Q: The target is a Cyanidiaceae protein, "polyketide cyclase / dehydrase and lipid transport".

Target sequence: MPTATYSTLIHADFDDIWGMLLDKVQQPQKWMPGVERVELSEVGASNPSSNSEKWERCVWFQDGSLVRERITIDEANRAIVVEPLNDQRYTGYVSTVLLRCPVAGHALGAHVLVRTLDFRAKRRLTDEEIAQGEVMASKVKESILALKYEAESHEEGGG

Starting minibinder: VEILGVFVLRYRRRTDDGEEEYVTVITIILYDDDDDDDDVIIPITIIFDSKGRVRVNYDKPIRRRRRR

Co-folded model of the target and the binder:
Amino acid sequence: MPTATYSTLIHADFDDIWGMLLDKVQQPQKWMPGVERVELSEVGASNPSSNSEKWERCVWFQDGSLVRERITIDEANRAIVVEPLNDQRYTGYVSTVLLRCPVAGHALGAHVLVRTLDFRAKRRLTDEEIAQGEVMASKVKESILALKYEAESHEEGGG
Amino acid sequence: VEILGVFVLRYRRRTDDGEEEYVTVITIILYDDDDDDDDVIIPITIIFDSKGRVRVNYDKPIRRRRRR
């Protein structure tokens, strides 16, 4: 069962980090190779007691493959949860949570970004599929550090 | 400020309608040395359920007097 959790500090404006996280949800072609087409559809906003938005994202790749995901955006908690919808191998989620620095006095803050991958097999998996899952879990640390470095470079470069 | 540790707990519970769900609890331990006399430890807890509901708690800071 591939699982991974990693966290890092990001020294950048809190709202800039959140905006960058939202942009990567909305514009996956900017950071993923081979993307041909992207569609986002809001999935029912009829529950006023819910503080989160739900979307379905469809990403078509140039090789003909399609990835469908449900994305939950919780603005109040600054959390994004991504669930695969059409993966035959795994069910589960990848979450990203942005925590505001609890210590006053930092000019850019020291905000915490936490990413968790928590998948489970839907059926008996081949050895190749098991290895693919381990690769996905092993990339969580790289993905969160890339976000940190991108966000921090925007503050240094003026944006 | 530094991250001293990250602790993850996952457990299964039964919902009111009899279904099972996984709950994930993540505890992040922050360390702040900006206080001249004290080390300050700040725990943050994140709780997820399998339906994407999230709760974040910033726990009370823990102060320890710094030794020379």

All structures and binding outcomes here are computed predictions, not measurements.

What does Tyr22→Asp do in the binder?

A: Predicted affinity is essentially unchanged, so the starting design remains the reference. On strand 2, Tyr22 rests against the target's Arg120, and aspartate forms a salt bridge with it instead. The binder's Arg12 also comes near Arg120, so repulsion may offset the new attraction.

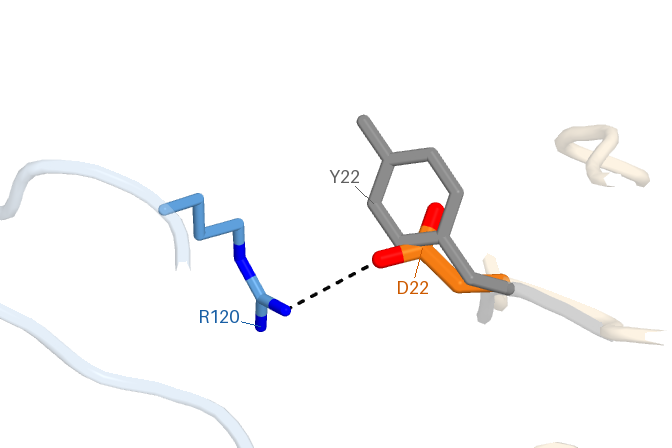
Tyr22→Asp beside target Arg120, with the old side chain gray, the new one orange and the target's residues blue. These views use one predicted model apiece and draw its polar contacts as dashes; some don't hold up in repeat predictions, and the text doesn't count them.

Q: What about Ile26→Val, on the same strand?

A: Predicted affinity increases, and this design becomes the reference. Valine, one carbon smaller, keeps the contact with target Thr5 but gives up Val114. Elsewhere, binder Phe48 gains target Tyr93, and target Val97 trades binder Ile46 for Val54. The smaller side chain may let the neighboring strands settle better.

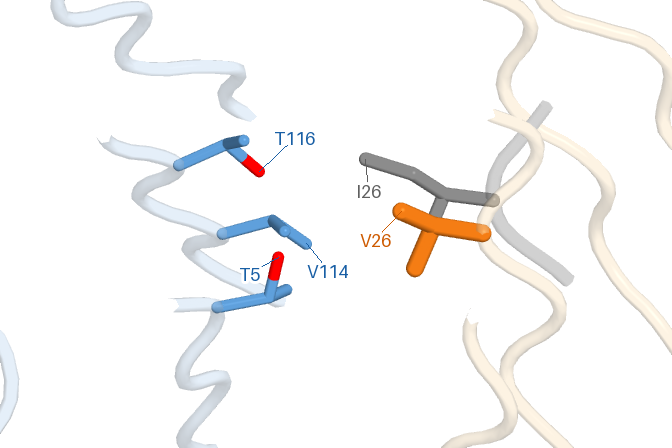
Ile26→Val with target Thr5, Val114 and Thr116.

Q: How does Val6→Thr/Ile42→Leu fare?

A: Predicted affinity is higher, and both substitutions carry forward. On strand 1, Val6 only grazes target Ser7, whereas the similarly shaped threonine adds a hydroxyl and hydrogen-bonds to it. On strand 3, Leu42 meets target Pro102 as isoleucine does, and binder Ile46 regains target Val97. The hydrogen bond is a plausible cause, but neither substitution is tested alone.

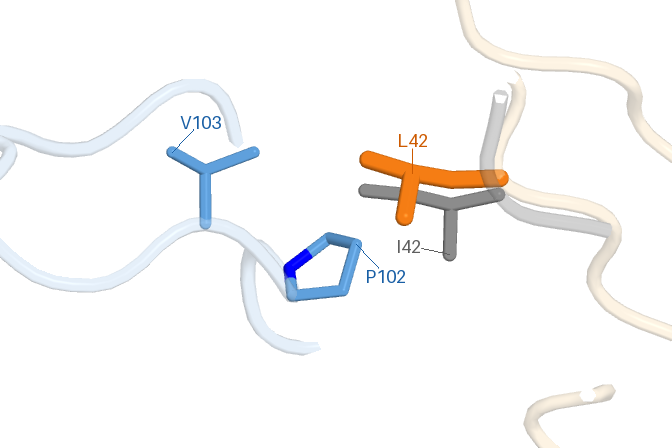
Ile42→Leu with target Pro102 and Val103.

Q: And Asp32→Asn/Val54→Tyr?

A: Predicted affinity decreases sharply, so the reference stays. Loop residue 32 lies against target Val103 either way. On strand 4, Val54 touches target Ala79 and Val97 and makes a backbone hydrogen bond to Asn77. Tyrosine loses that bond and Val97, hydrogen-bonding to target Asp74 and lying across Asn77, Ala79 and Val81. Other binder contacts with target Val97 and Leu99 also disappear, suggesting that the ring pries open this hydrophobic patch, though the blame cannot be divided.

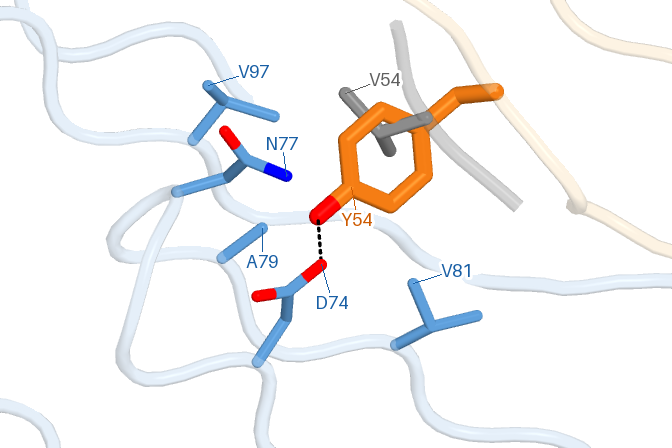
Val54→Tyr with target Asp74, Asn77, Ala79, Val81 and Val97.

Q: What happens with Val26→Tyr/Val54→Met?

A: Predicted affinity is much lower, and the design is dropped. In the reference, Val26 sits against target Thr5, and Val54 against target Ala79 and Val97. Larger side chains may not fit there, but the variant cannot be placed reliably on the target, so its contacts are unknown.

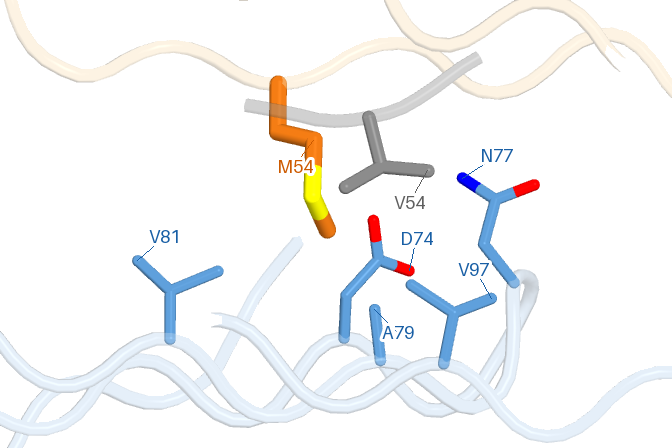
Val54→Met, with the variant overlaid on the reference pose, near target Asp74, Asn77, Ala79, Val81 and Val97.

Q: What does Tyr58→Lys do?

A: Predicted affinity decreases, so tyrosine stays. From strand 4, Tyr58 hydrogen-bonds to the backbone of target Arg100 and leans on Pro102. Lysine merely brushes Arg100, and binder Ile46 loses target Leu99. In this pose, a flexible chain seems a poor replacement for a ring against proline.

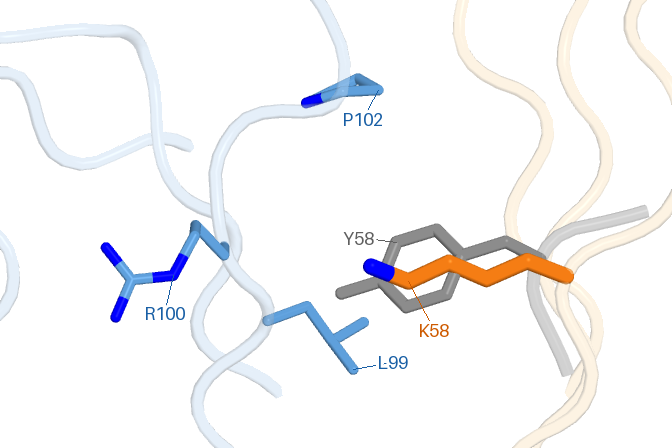
Tyr58→Lys with target Leu99, Arg100 and Pro102.

Q: And the combination Tyr22→Asp/Tyr58→Lys?

A: This too gives lower predicted affinity than the reference and is not kept. Lys58 again forfeits the hydrogen bond and the contact with target Pro102. Asp22 now hardly reaches target Arg120, while binder Val1 picks up target Leu9. Given its effect alone, the lysine is probably enough to explain the decrease.

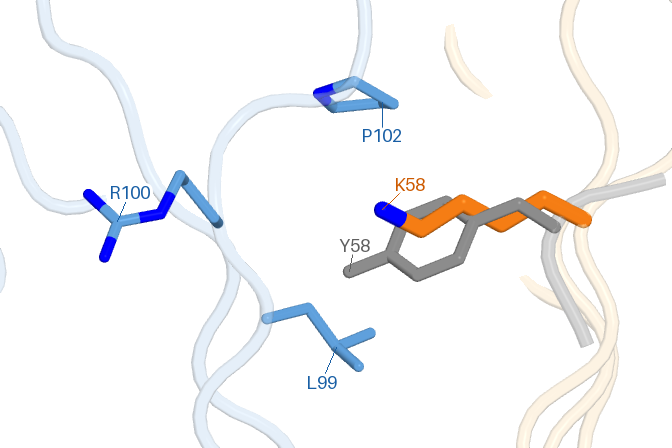
Tyr58→Lys in the paired design, with target Leu99, Arg100 and Pro102.

Q: How about Glu2→Tyr/Ile46→Trp?

A: There is a large decrease in predicted affinity, and the reference holds. Glu2, on strand 1, only skims target Leu9, while Ile46, on strand 3, nestles among target Val97, Leu99 and Val114. Tryptophan may be too bulky for that spot, but no trustworthy bound structure emerges, and Tyr2 could also contribute.

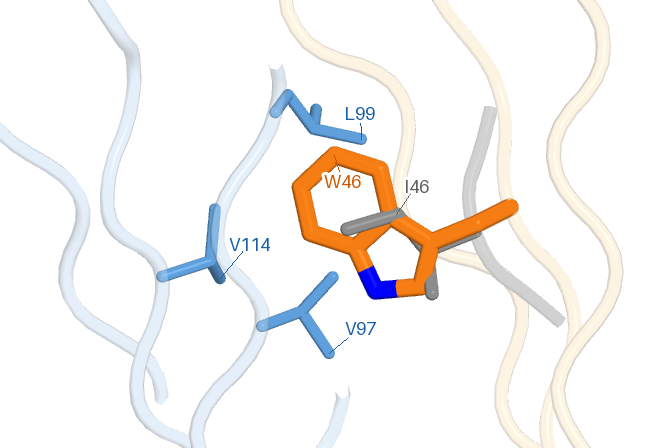
Ile46→Trp with target Val97, Leu99 and Val114.

Q: What comes of Ile3→Leu/Leu30→Phe?

A: Predicted affinity is far lower, so neither is kept. On strand 1, Leu3 covers target Ser7, Thr8 and Leu9, just as isoleucine does. On strand 2, Phe30 keeps target Pro102 and Val112 and adds Leu9. These contacts do not explain the loss. Leucine's weaker preference for strands, or crowding by the ring, might.

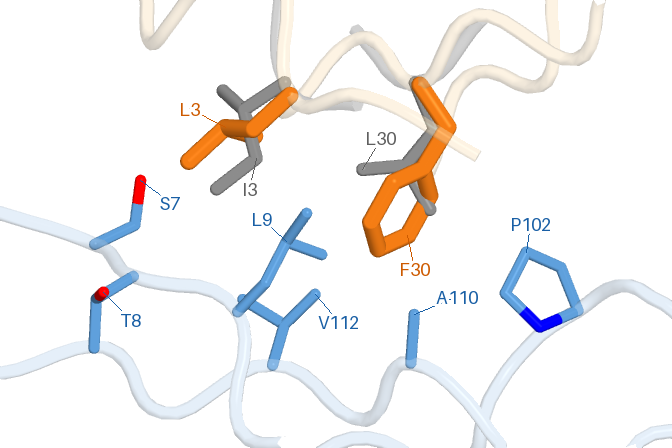
Ile3→Leu/Leu30→Phe with target Ser7, Thr8, Leu9, Pro102, Ala110 and Val112.

Q: What about Val1→Phe/Asp32→Pro/Leu42→Met/Lys51→Leu?

A: Predicted affinity decreases greatly, leaving the reference in place. Phe1 adds target Cys101 and Pro102 to valine's Val103 and Ala110. Pro32 lets go of target Val103, which Met42 reaches while keeping Pro102. Loop residue 51 goes from grazing target Val81, Glu83 and Tyr93 to grazing only Glu83. Binder Val54 loses target Val97, and binder Tyr58 loses target Pro102. Crowding around that proline may disturb the fit, but no single substitution can be blamed.

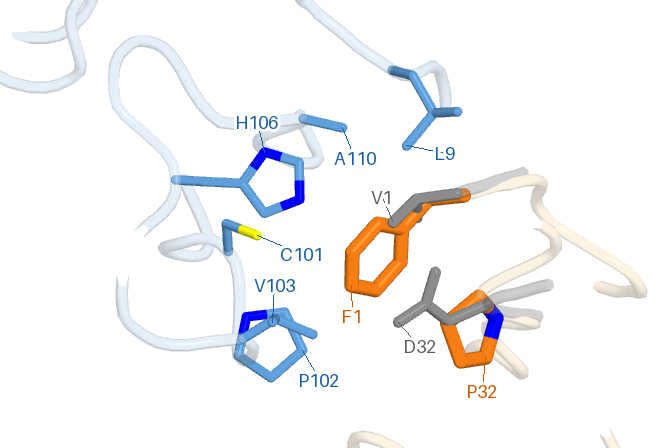
Val1→Phe/Asp32→Pro with target Leu9, Cys101, Pro102, Val103, His106 and Ala110.

Q: And Val1→Pro/Ile28→Val/Val40→Ile/Phe48→Arg?

A: Predicted affinity increases, making this the new reference. Pro1 keeps target Val103 and Ala110 and adds His106. Val28, on strand 2, eases away from target Val114, while Ile40, on strand 3, reaches target Pro102 where valine has no lasting partner. Further along, Phe48 covers target Tyr93, Ser95, Val97 and Thr116; arginine instead hydrogen-bonds to target Thr91, despite the like charge of nearby Arg120.

The binder also shifts. Its Leu42 gains target Leu99 and Val112, and its Ile44 gains Val97. Its Ile46 leaves target Val97 and Leu99, and its Thr24 loses a hydrogen bond to Asp118. The gain may come from this reseating as a whole.

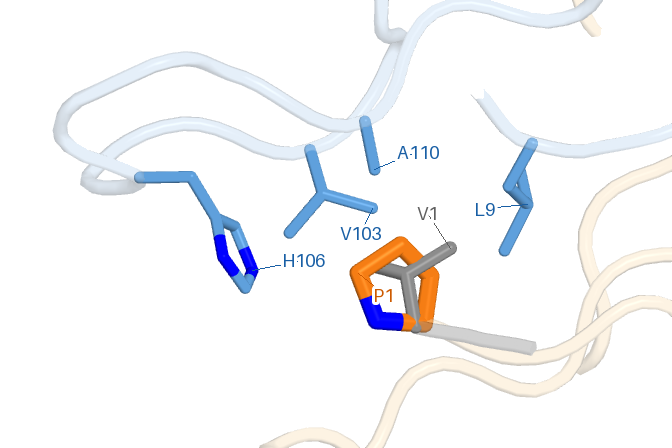
Val1→Pro with target Leu9, Val103, His106 and Ala110.

Q: How does Asn57→Lys/Tyr58→Lys compare?

A: Predicted affinity is about the same, so the reference stands. In the shifted pose, Tyr58 rests on target Leu99. Lys58 keeps that contact, extends along target Asn77 and Val97, and hydrogen-bonds to the backbones of Asn77 and Leu98. Binder Val56 gains target Val97, while Lys57 loses asparagine's faint touch on Asn77. The added contacts bring no clear benefit.

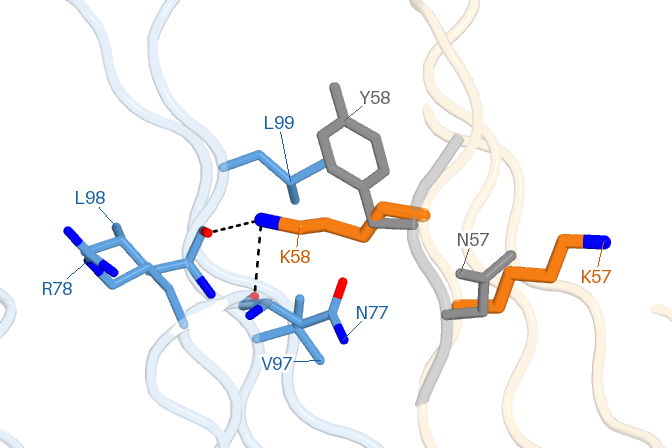
Asn57→Lys/Tyr58→Lys with target Asn77, Arg78, Val97, Leu98 and Leu99.

Q: What does Thr15→Asp/Tyr58→Lys give?

A: A much lower predicted affinity, and it is set aside. Residue 15, on strand 1, has no persistent target contact in either form, yet the binder moves. Lys58 leaves target Leu99 and only brushes Arg100 and Pro102. Binder Pro1, Val26 and Ile40 lose target Val103, Thr5 and Pro102 respectively, while strand 1 gains contacts with target Thr3, Thr5 and Ser7. Aspartate suits strands poorly and may act through the binder's own structure.

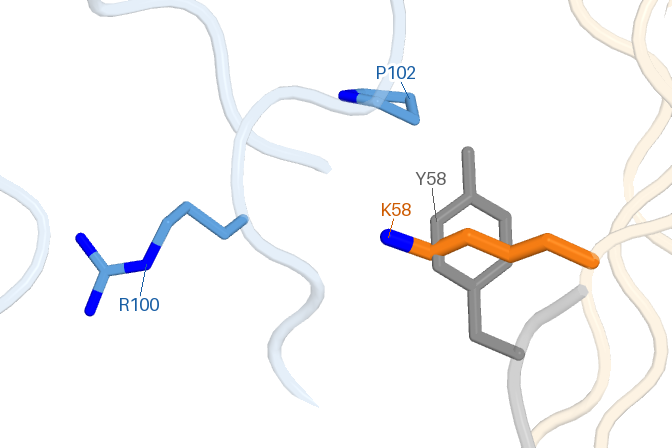
Tyr58→Lys, with the reference binder overlaid on the new pose, near target Arg100 and Pro102.

Q: What about Glu2→Asp/Ile44→Phe/Arg53→Leu/Pro61→Val?

A: Predicted affinity decreases steeply, and none carries forward. Residue 2 still skims target Leu9, and Phe44, on strand 3, meets the same target Val97, Leu99 and Val114 as isoleucine. Leu53 exchanges a light touch on target Glu83 for contact with target Lys54, and Val61 loosens its loop's hold on target Pro102. Binder Thr6, Val56 and Tyr58 gain contacts, but Val26 loses target Thr5. A ring wedged into the central patch is one possible cause among several.

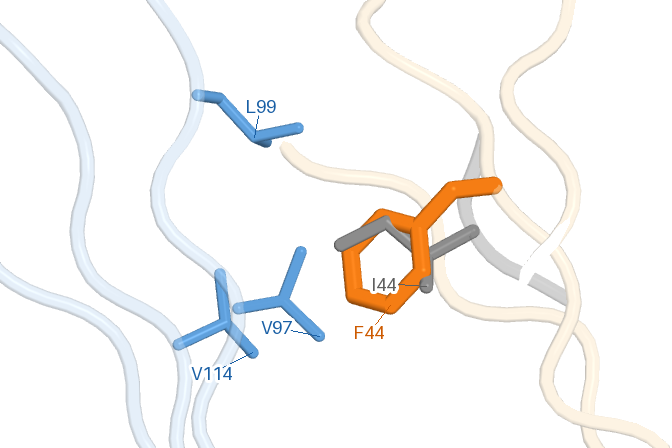
Ile44→Phe with target Val97, Leu99 and Val114.

Q: And Tyr58→Lys alone, on the current reference?

A: Predicted affinity holds roughly steady, and tyrosine is retained. Lysine again bonds to the backbones of target Asn77 and Leu98 and lies along Val97 and Leu99, perhaps making up for the ring as it cannot in the earlier pose. Binder Val28 gains target Val112, and Pro1 loses target Val103. This points to Thr15→Asp as the source of the large loss when the two are paired.

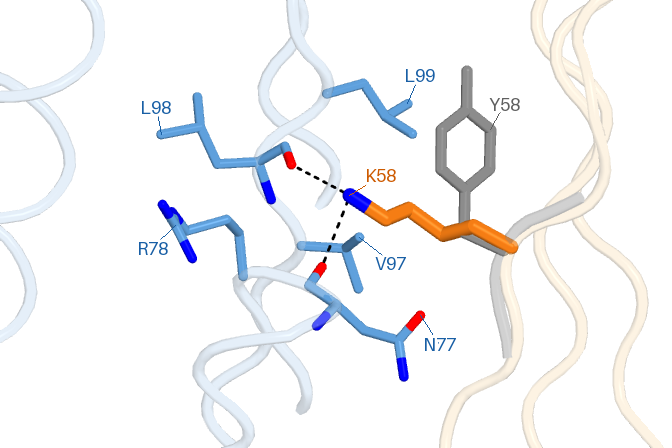
Tyr58→Lys with target Asn77, Arg78, Val97, Leu98 and Leu99.

Q: How does Glu20→Leu/Tyr58→Lys fare?

A: Predicted affinity shows no clear change, so the reference stays. On strand 2, neither Glu20 nor Leu20 engages the target consistently, and Lys58 repeats its backbone hydrogen bonds. Binder Val28 gains target Val112, while binder Leu42 loses target Leu99.

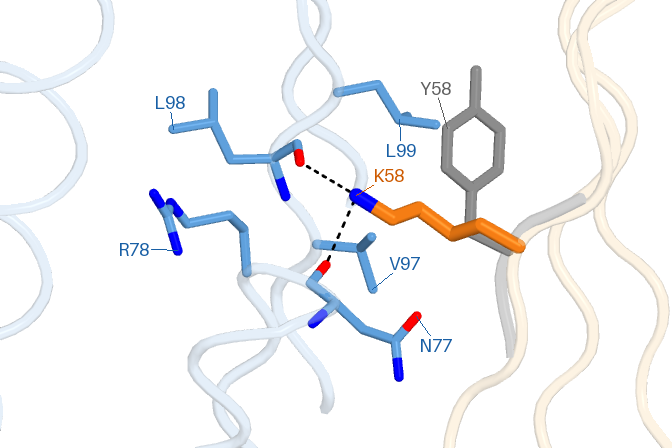
Tyr58→Lys in this paired design, with target Asn77, Arg78, Val97, Leu98 and Leu99.

Q: Which design is best overall?

A: The one carrying Val1→Pro/Val6→Thr/Ile26→Val/Ile28→Val/Val40→Ile/Ile42→Leu/Phe48→Arg. Its predicted affinity is far higher than the starting design's, and its interface is modelled with confidence.

Final sequence: PEILGTFVLRYRRRTDDGEEEYVTVVTVILYDDDDDDDDIILPITIIRDSKGRVRVNYDKPIRRRRRR

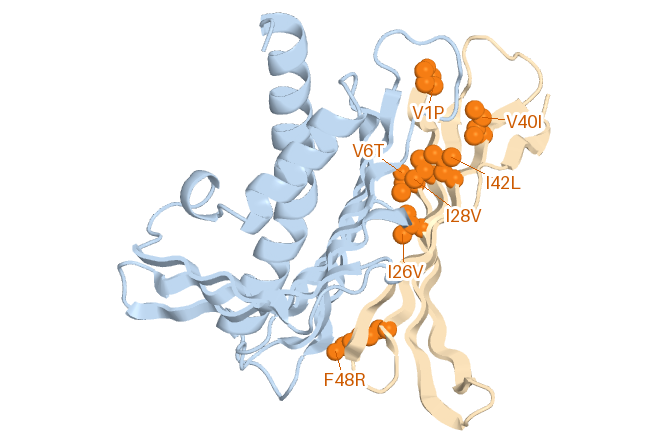
The whole final complex, with the target pale blue, the binder pale orange and side chains that differ from the start as orange spheres.

Q: What does this target want from a binder?

A: The predictions favor medium-sized aliphatic side chains at the center. Binder Leu30, Ile40, Leu42 and Ile44 cover the target's Val97, Leu99, Pro102, Val112 and Val114, with binder Ile46 and Val54 beside target Tyr93. Binder Pro1 and Pro61 meet the target loop containing Pro102 and Val103.

Along the target strand from Thr5 to Leu9, they favor compact, branched binder residues: Ile3, Val8, Val26 and a hydrogen-bonding Thr6. Polar partners complete the interface, with binder Arg10 pairing with target Asp118, binder Arg48 with target Thr91, and a backbone hydrogen bond joining binder Val56 to target Asn77. Tyrosine suits position 58 in both the earlier and final poses, while lysine matches it only in the final one.

The predictions argue against aspartate at binder position 15, at least alongside Lys58, and against new aromatic rings at 1, 26, 30, 44, 46 or 54. Each such ring comes with other substitutions, so its own share is uncertain, but every design containing one has much lower predicted affinity, even where the ring adds contacts.